The target is an RNA methyltransferase from Desertihabitans, possibly a single domain of it: MEELEDRVRATLAGHEDVREVRMFGYRCFMVGEKLRVGVGGAGGLLVRTGPERYQEALGWPGARPALMKDRPMPGWVDVDAATLGTVEALRRWVGLSLEQ

The starting binder is a nanobody, numbered sequentially along its chain: EVQLQASGGGLVQAGGSLRLSCAASGRTDNIYAMAWFRQAPGKEREFVTAILWSTGEPSYTDSVKGRFTISRDNAKNTVYLEMNSLKPEDTAVYYCATSYRSRPVPVILSGFLKYWGQGTQVTVSS

This is the structural model for those sequences.
Amino acid sequence: MEELEDRVRATLAGHEDVREVRMFGYRCFMVGEKLRVGVGGAGGLLVRTGPERYQEALGWPGARPALMKDRPMPGWVDVDAATLGTVEALRRWVGLSLEQ
Amino acid sequence: EVQLQASGGGLVQAGGSLRLSCAASGRTDNIYAMAWFRQAPGKEREFVTAILWSTGEPSYTDSVKGRFTISRDNAKNTVYLEMNSLKPEDTAVYYCATSYRSRPVPVILSGFLKYWGQGTQVTVSS
Repeated sequence: MEELEDRVRATLAGHEDVREVRMFGYRCFMVGEKLRVGVGGAGGLLVRTGPERYQEALGWPGARPALMKDRPMPGWVDVDAATLGTVEALRRWVGLSLEQ
Repeated sequence: EVQLQASGGGLVQAGGSLRLSCAASGRTDNIYAMAWFRQAPGKEREFVTAILWSTGEPSYTDSVKGRFTISRDNAKNTVYLEMNSLKPEDTAVYYCATSYRSRPVPVILSGFLKYWGQGTQVTVSS
């Protein structure tokens, strides 16, 4: 099975200004100088939703509020790795992050 | 609360070197990471480098990789940034910041860092 970070990289292959920053076991994908998605050590996906689509994104399969300790990071969701097994699911999340 | 003191900036010719320091005081237990950001005139503040406090693992933005080295001294609650092969485009005010969060992504996102030093000017002449 292909690693999630490789799948994210492939999903972003058609975009200009993609940069990757490795941060403490995370792979952060930057597009247009903004962090769009990050792949963490547990294999899940951190996704930028922005304020306008945050509540909508929380309703998508596998989504939960991204947290710092016990406090939400508004405009960011964590997505369970178990729900990212298809190309379509991953493209939907990555696509959302790019609309901001 | 924690206080951060950045120092070591100055004027240097291109190709030269500087060493920045960021000393933390006050409530310094449970520091997760310390980071350097920089802001050039007319530009947004940008991530430069960070170091994980527990392990010393560094992270660098691509434009400084191979030229800058971050290190820590846990006994002094201080991080150092060794800046080599400096270029005029490195000219900026350099800010240190710290995170008590256990999540590395917030470290790269300046808007989620609560504690900042006052900054130290680095000027690289051609």

All structures and effects here are computed rather than measured, with each effect drawn from a comparison of predicted interfaces.

## Mutant 1: Y32F and P104W

The predicted binding verdict on Y32F and P104W in the binder is much worse. In the starting design, our current lead, P104 in CDR3 rests against the target's M23, F24 and Y26, while Y32 in CDR1 only grazes F24. The mutant has no reliable pose. Tryptophan may be too bulky here, but the two changes cannot be separated.

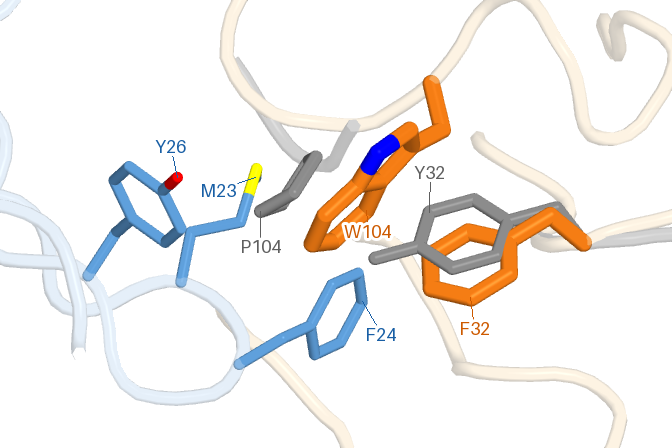
P104W and Y32F are overlaid on the earlier pose, with old side chains gray, new ones orange and target M23, F24 and Y26 blue. Here and below, any dashes link polar atoms that lie close in one sampled model; the discussion ignores those that don't recur across predictions.

## Mutant 2: P104I

P104I alone modifies the binder, and its predicted affinity falls sharply. No dependable pose remains, which suggests that this version of CDR3 needs proline's rigidity or compactness to sit against target M23, F24 and Y26.

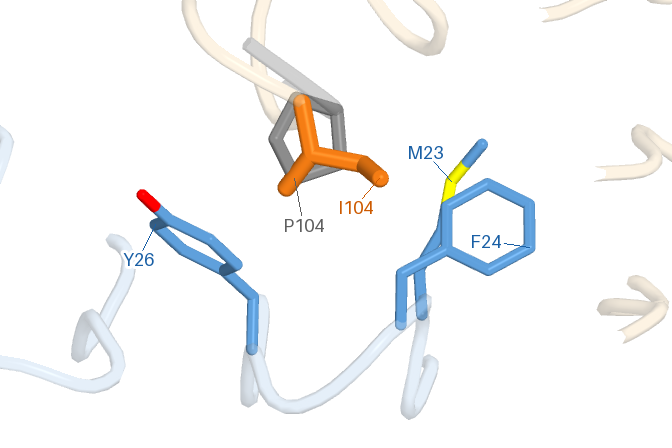
P104I is shown beside target M23, F24 and Y26.

## Mutant 3: S59Y and F112L

Relative to the current lead, S59Y and F112L make a far poorer predicted binder. S59 in CDR2 hydrogen-bonds to the backbone of target R22 and touches M23 and F24; F112 in CDR3 lies against target M68, M73 and W76. The mutant cannot be placed with confidence, perhaps because tyrosine does not fit where serine approaches the backbone.

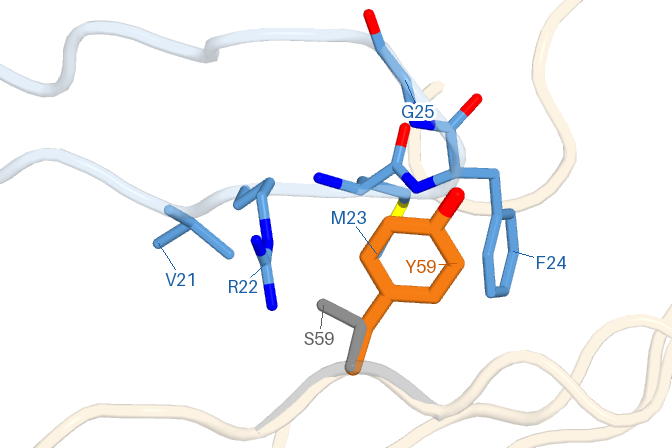
S59Y is overlaid on the earlier pose near target R22, M23 and F24.

## Mutant 4: S59V and P104L

In silico, the affinity of the S59V and P104L mutant drops far below the current lead's. Both original residues touch target M23 and F24, and no clear pose survives their replacement. Valine lacks serine's hydroxyl and leucine lacks proline's ring, so either could be responsible.

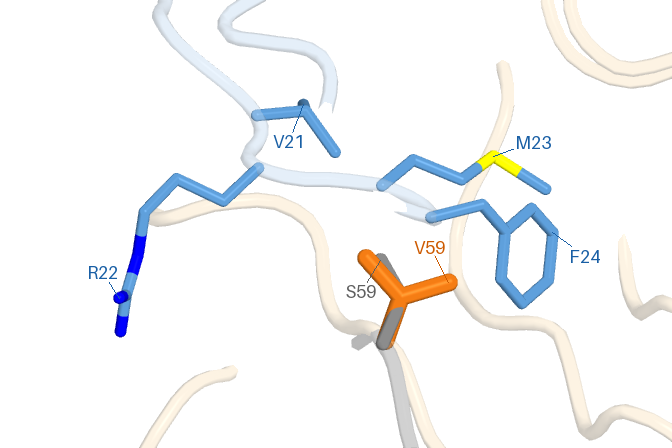
S59V is shown with target V21, R22, M23 and F24.

## Mutant 5: S102R and L109E

For S102R and L109E, both in CDR3, the verdict is improved predicted binding. L109 makes nonpolar contact with target L35 and W76. E109 instead forms a salt bridge with target R48, hydrogen-bonds to the backbone of L35 and leans on K34. Binder position 102 goes from no lasting contact to brushing target M68. Glutamate's polar partners are the likelier explanation, though neither change is tested alone. Both carry forward into the new lead.

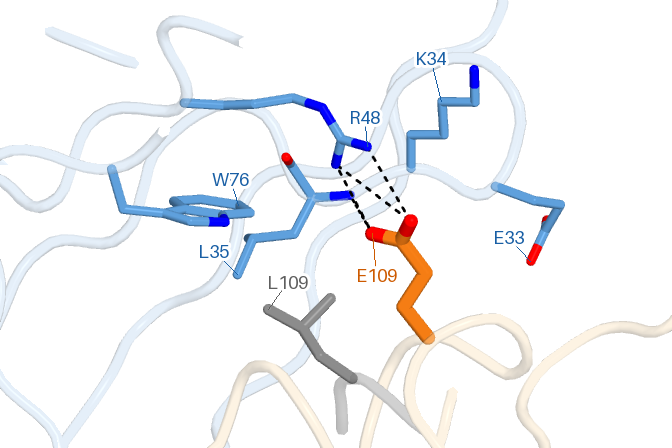
L109E is shown among target K34, L35, R48 and W76.

## Mutant 6: L52I and S59I

With L52I and S59I in CDR2, the binder's expected affinity falls steeply. In the current lead, L52 touches target F24 and S59 bonds to the backbone of R22. The mutant has no trustworthy pose; a branched side chain unable to make that bond is a plausible cause.

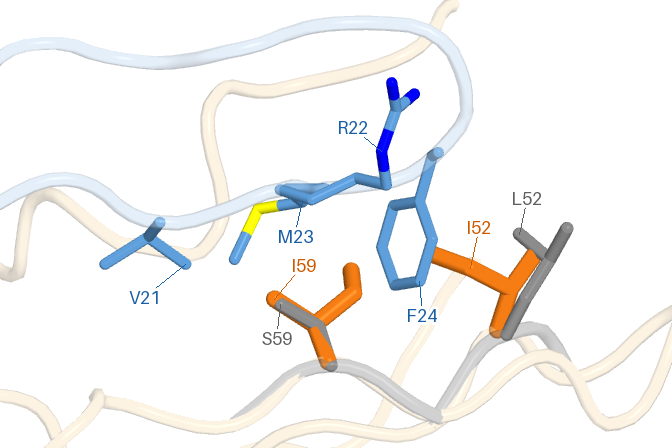
S59I and L52I are overlaid on the earlier pose beside target R22, M23 and F24.

## Mutant 7: R103I and E109D

Against the current lead, R103I and E109D give a much weaker predicted binder. R103 in CDR3 hydrogen-bonds to target Y26 and the L67 backbone, lies along M68 and M73, and pairs with D78. I103 holds none of these contacts. The shorter D109 keeps the salt bridge to target R48 but loses K34 and the L35 backbone bond, and binder R101 leaves M68. Losses at either changed position could account for the drop.

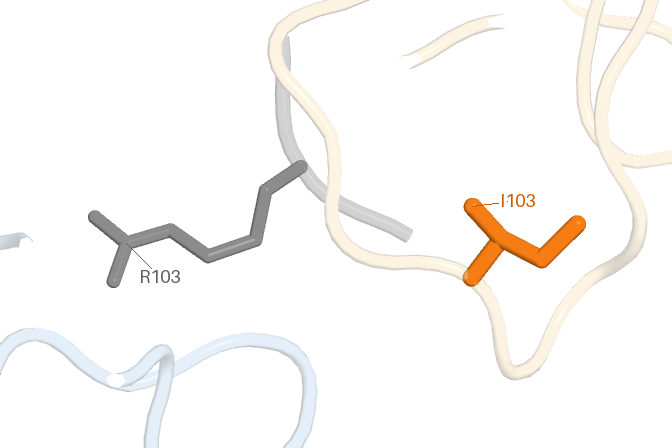
R103I is shown with the old binder laid onto the new pose and no target residue near enough to draw.

## Mutant 8: I51P and P104E

The computed affinity of the I51P and P104E mutant declines greatly. I51 in CDR2 only skims target F24, while P104 sits against M23 and Y26. No convincing pose emerges. Proline may distort the binder's backbone at 51, and glutamate may bring charge into a largely nonpolar spot.

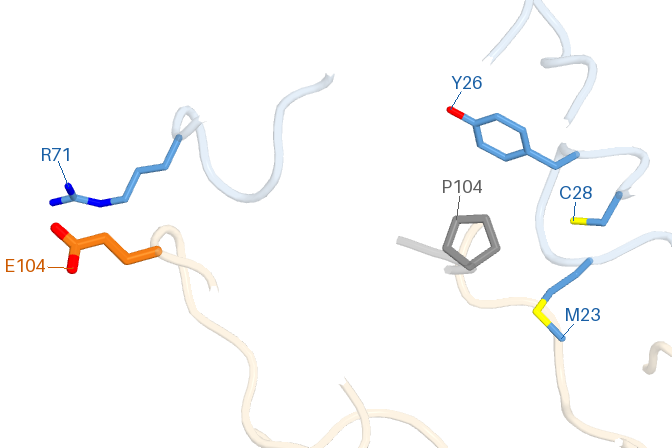
P104E is overlaid on the earlier pose near target M23, Y26, C28 and R71.

## Mutant 9: R103F and F112Y

The verdict on R103F and F112Y is better predicted binding. F103 gives up arginine's hydrogen bonds and salt bridge but stays against target M68 and M73, so those polar bonds appear dispensable. Aromatic rings generally pair well with methionine. Where F112 touches only target W76, Y112 also hydrogen-bonds to it and reaches M73. The gain belongs to the pair, and comes despite binder K65 nearing the like-charged target R27. Both changes join the current lead.

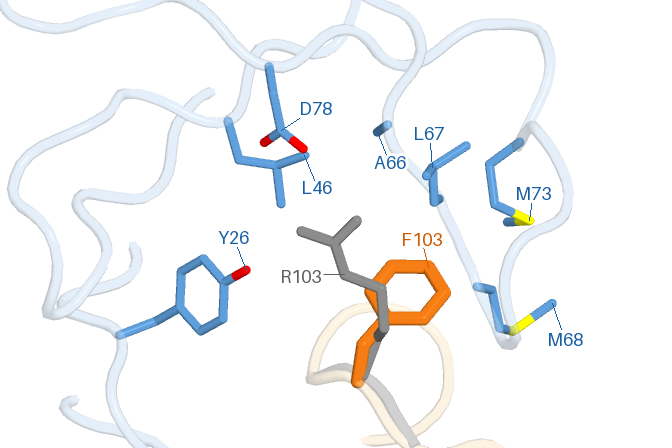
R103F is shown with target Y26, L67, M68, M73 and D78.

## Mutant 10: L52K and I108L

L52K and I108L modify the binder, and its modelled affinity falls. K52 still touches target F24, though it brings a charge near that ring. I108 in CDR3 nestles among target V21, M23, C28, M30 and L35; leucine keeps all but L35. Binder Y112 also loses its packing against W76. Side-chain shape may matter at 108, but lysine could share the blame.

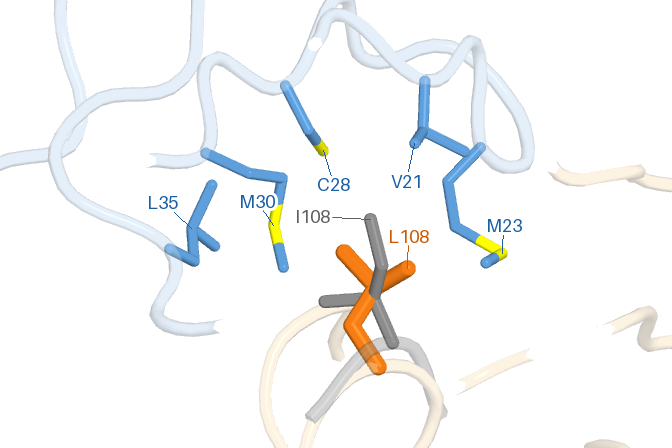
I108L is shown among target V21, M23, C28, M30 and L35.

## Mutant 11: V105E

Relative to the current lead, V105E makes a far poorer predicted binder. V105 in CDR3 contacts target L35 and W76. Glutamate keeps W76 and trades L35 for a salt bridge with R48, while binder D62 gains one with target R27. However, binder A33 leaves target F24, binder E46 leaves target E33, and Y112 loses its hydrogen bond to W76. Since E109 already engages R48, a second acid may cost more to bury than it returns.

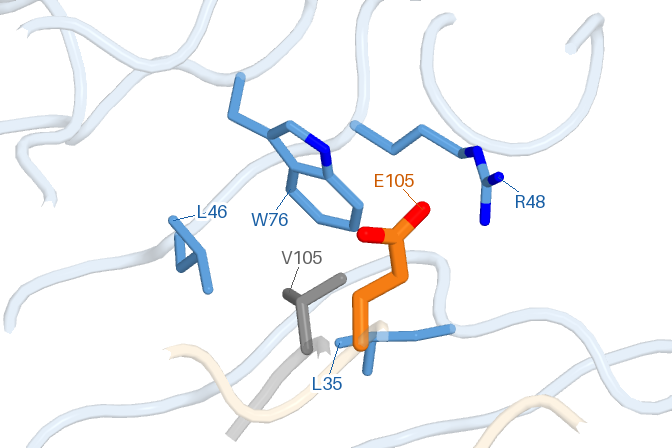
V105E is shown with target L35, L46, R48 and W76.

## Mutant 12: L52F and Y112K

In silico, the L52F and Y112K mutant has much lower affinity than the current lead. Its pose is too uncertain to read. Lysine probably cannot replace the ring and hydroxyl that Y112 offers target M73 and W76, and phenylalanine at 52 may crowd target F24.

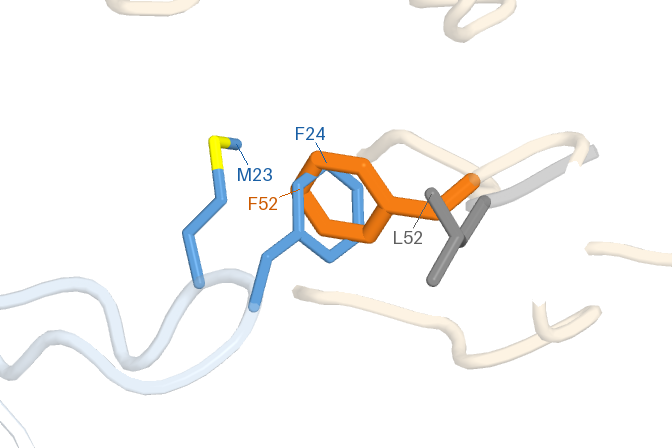
L52F is overlaid on the earlier pose beside target M23 and F24.

## Mutant 13: A33V and V105P

For A33V and V105P, the predicted binding verdict is worse. A33 in CDR1 touches target F24, but valine does not. P105 meets F24 instead of target L35 and W76, and binder F103 comes off M68 and M73, suggesting that proline reshapes the loop. New contacts from binder S59, D62 and P104 apparently do not compensate.

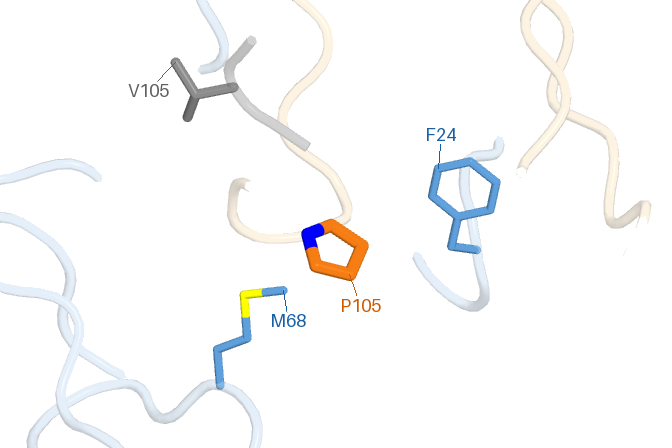
V105P is shown near target F24 and M68, with the old binder laid onto the new pose.

## Mutant 14: L52H and Y112R

When the binder takes L52H and Y112R, its predicted affinity falls. Histidine preserves the contact with target F24. R112 loses tyrosine's hold on target M73 and W76 and sits near the positive R48, and binder E46 parts from target E33. Lost packing and charge repulsion at 112 are the likeliest causes.

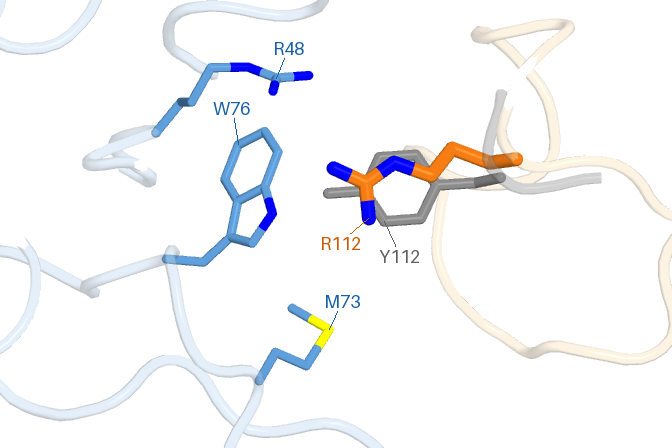
Y112R is shown with target R48, M73 and W76.

## Mutant 15: P104I

Compared with the current lead, P104I makes a far better predicted binder, and it carries forward. Proline touches target M23 and Y26; isoleucine also reaches F24, L35 and L46, apparently filling a hydrophobic hollow. Binder V105 gives up L35, and K65 moves away from target R27.

Recall that the same change is strongly unfavorable in mutant 2. The two backgrounds differ by S102R, R103F, L109E and F112Y, so some of these presumably let the loop accommodate isoleucine.

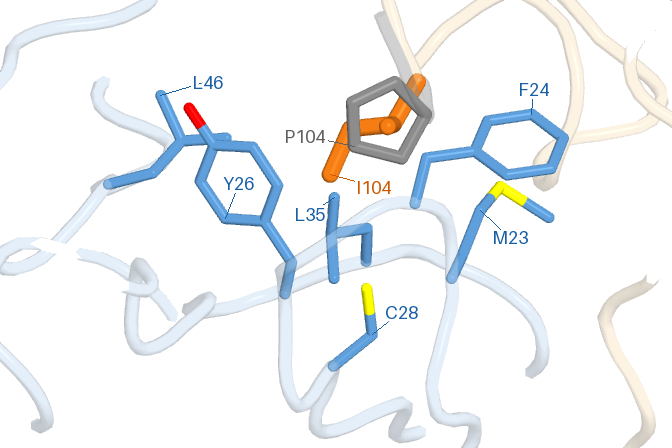
P104I is shown among target M23, F24, Y26, L35 and L46.

## Mutant 16: S59R

The S59R mutant's computed affinity declines far below the current lead's. Arginine touches target F24 but loses serine's contact with M23 and its bond to the R22 backbone. Binder A33 and I104 both come off F24. This lone change supports the inference that position 59 needs a small hydrogen-bonding side chain.

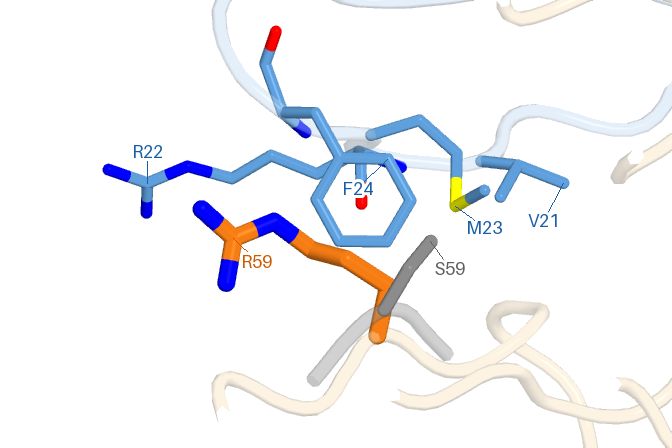
S59R is shown beside target V21, R22, M23 and F24.

## Mutant 17: I104W and I108Y

The verdict on I104W and I108Y is much worse predicted binding. The two isoleucines occupy neighboring nonpolar patches that share target M23 and L35. The mutant finds no reliable pose, plausibly because one or both large rings overfill the space.

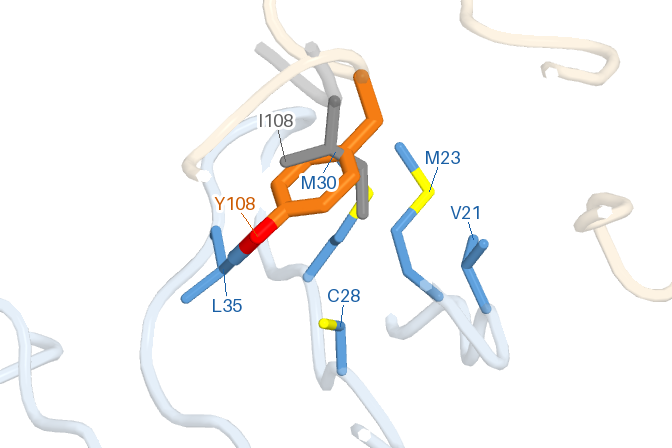
I108Y is shown among target V21, M23, C28, M30 and L35.

## What the target wants

The best design overall is mutant 15, which carries S102R, R103F, P104I, L109E and F112Y. Its interface is modelled with confidence, and it is predicted to bind far better than the start.

Its sequence is: EVQLQASGGGLVQAGGSLRLSCAASGRTDNIYAMAWFRQAPGKEREFVTAILWSTGEPSYTDSVKGRFTISRDNAKNTVYLEMNSLKPEDTAVYYCATSYRRFIVPVIESGYLKYWGQGTQVTVSS

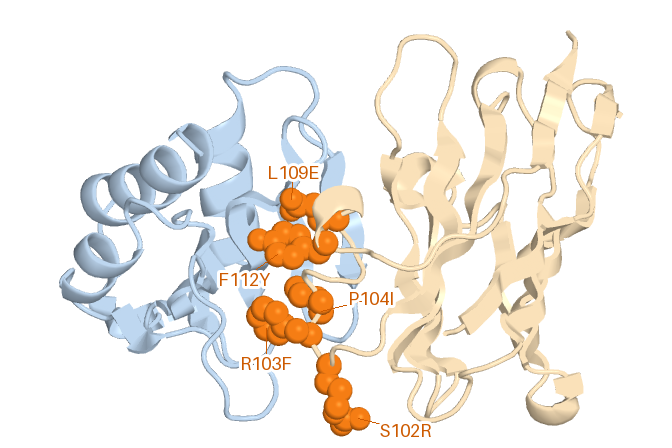
The final complex is shown with the target pale blue, the binder pale orange and side chains that differ from the start as orange spheres.

The predictions favor a largely hydrophobic CDR3: phenylalanine at 103 against target L46, M68 and M73, valine at 105 by M73 and W76, and isoleucines at 104 and 108 around M23 and L35. Isoleucine at 104 is favored only after the loop's other changes, so a rejected change can merit a second try. Binder Y32, A33, L52 and E57 gather around target F24.

They also favor well-placed polar groups: serine at 59 for the target's R22 backbone, glutamate at 109 for R48 and the L35 backbone, and tyrosine at 112 for W76.

They disfavor larger residues at 59 and an acid at 105. On the weaker evidence of paired changes, they also disfavor positive charge at 112, large rings at 104 or 108, and replacing L52.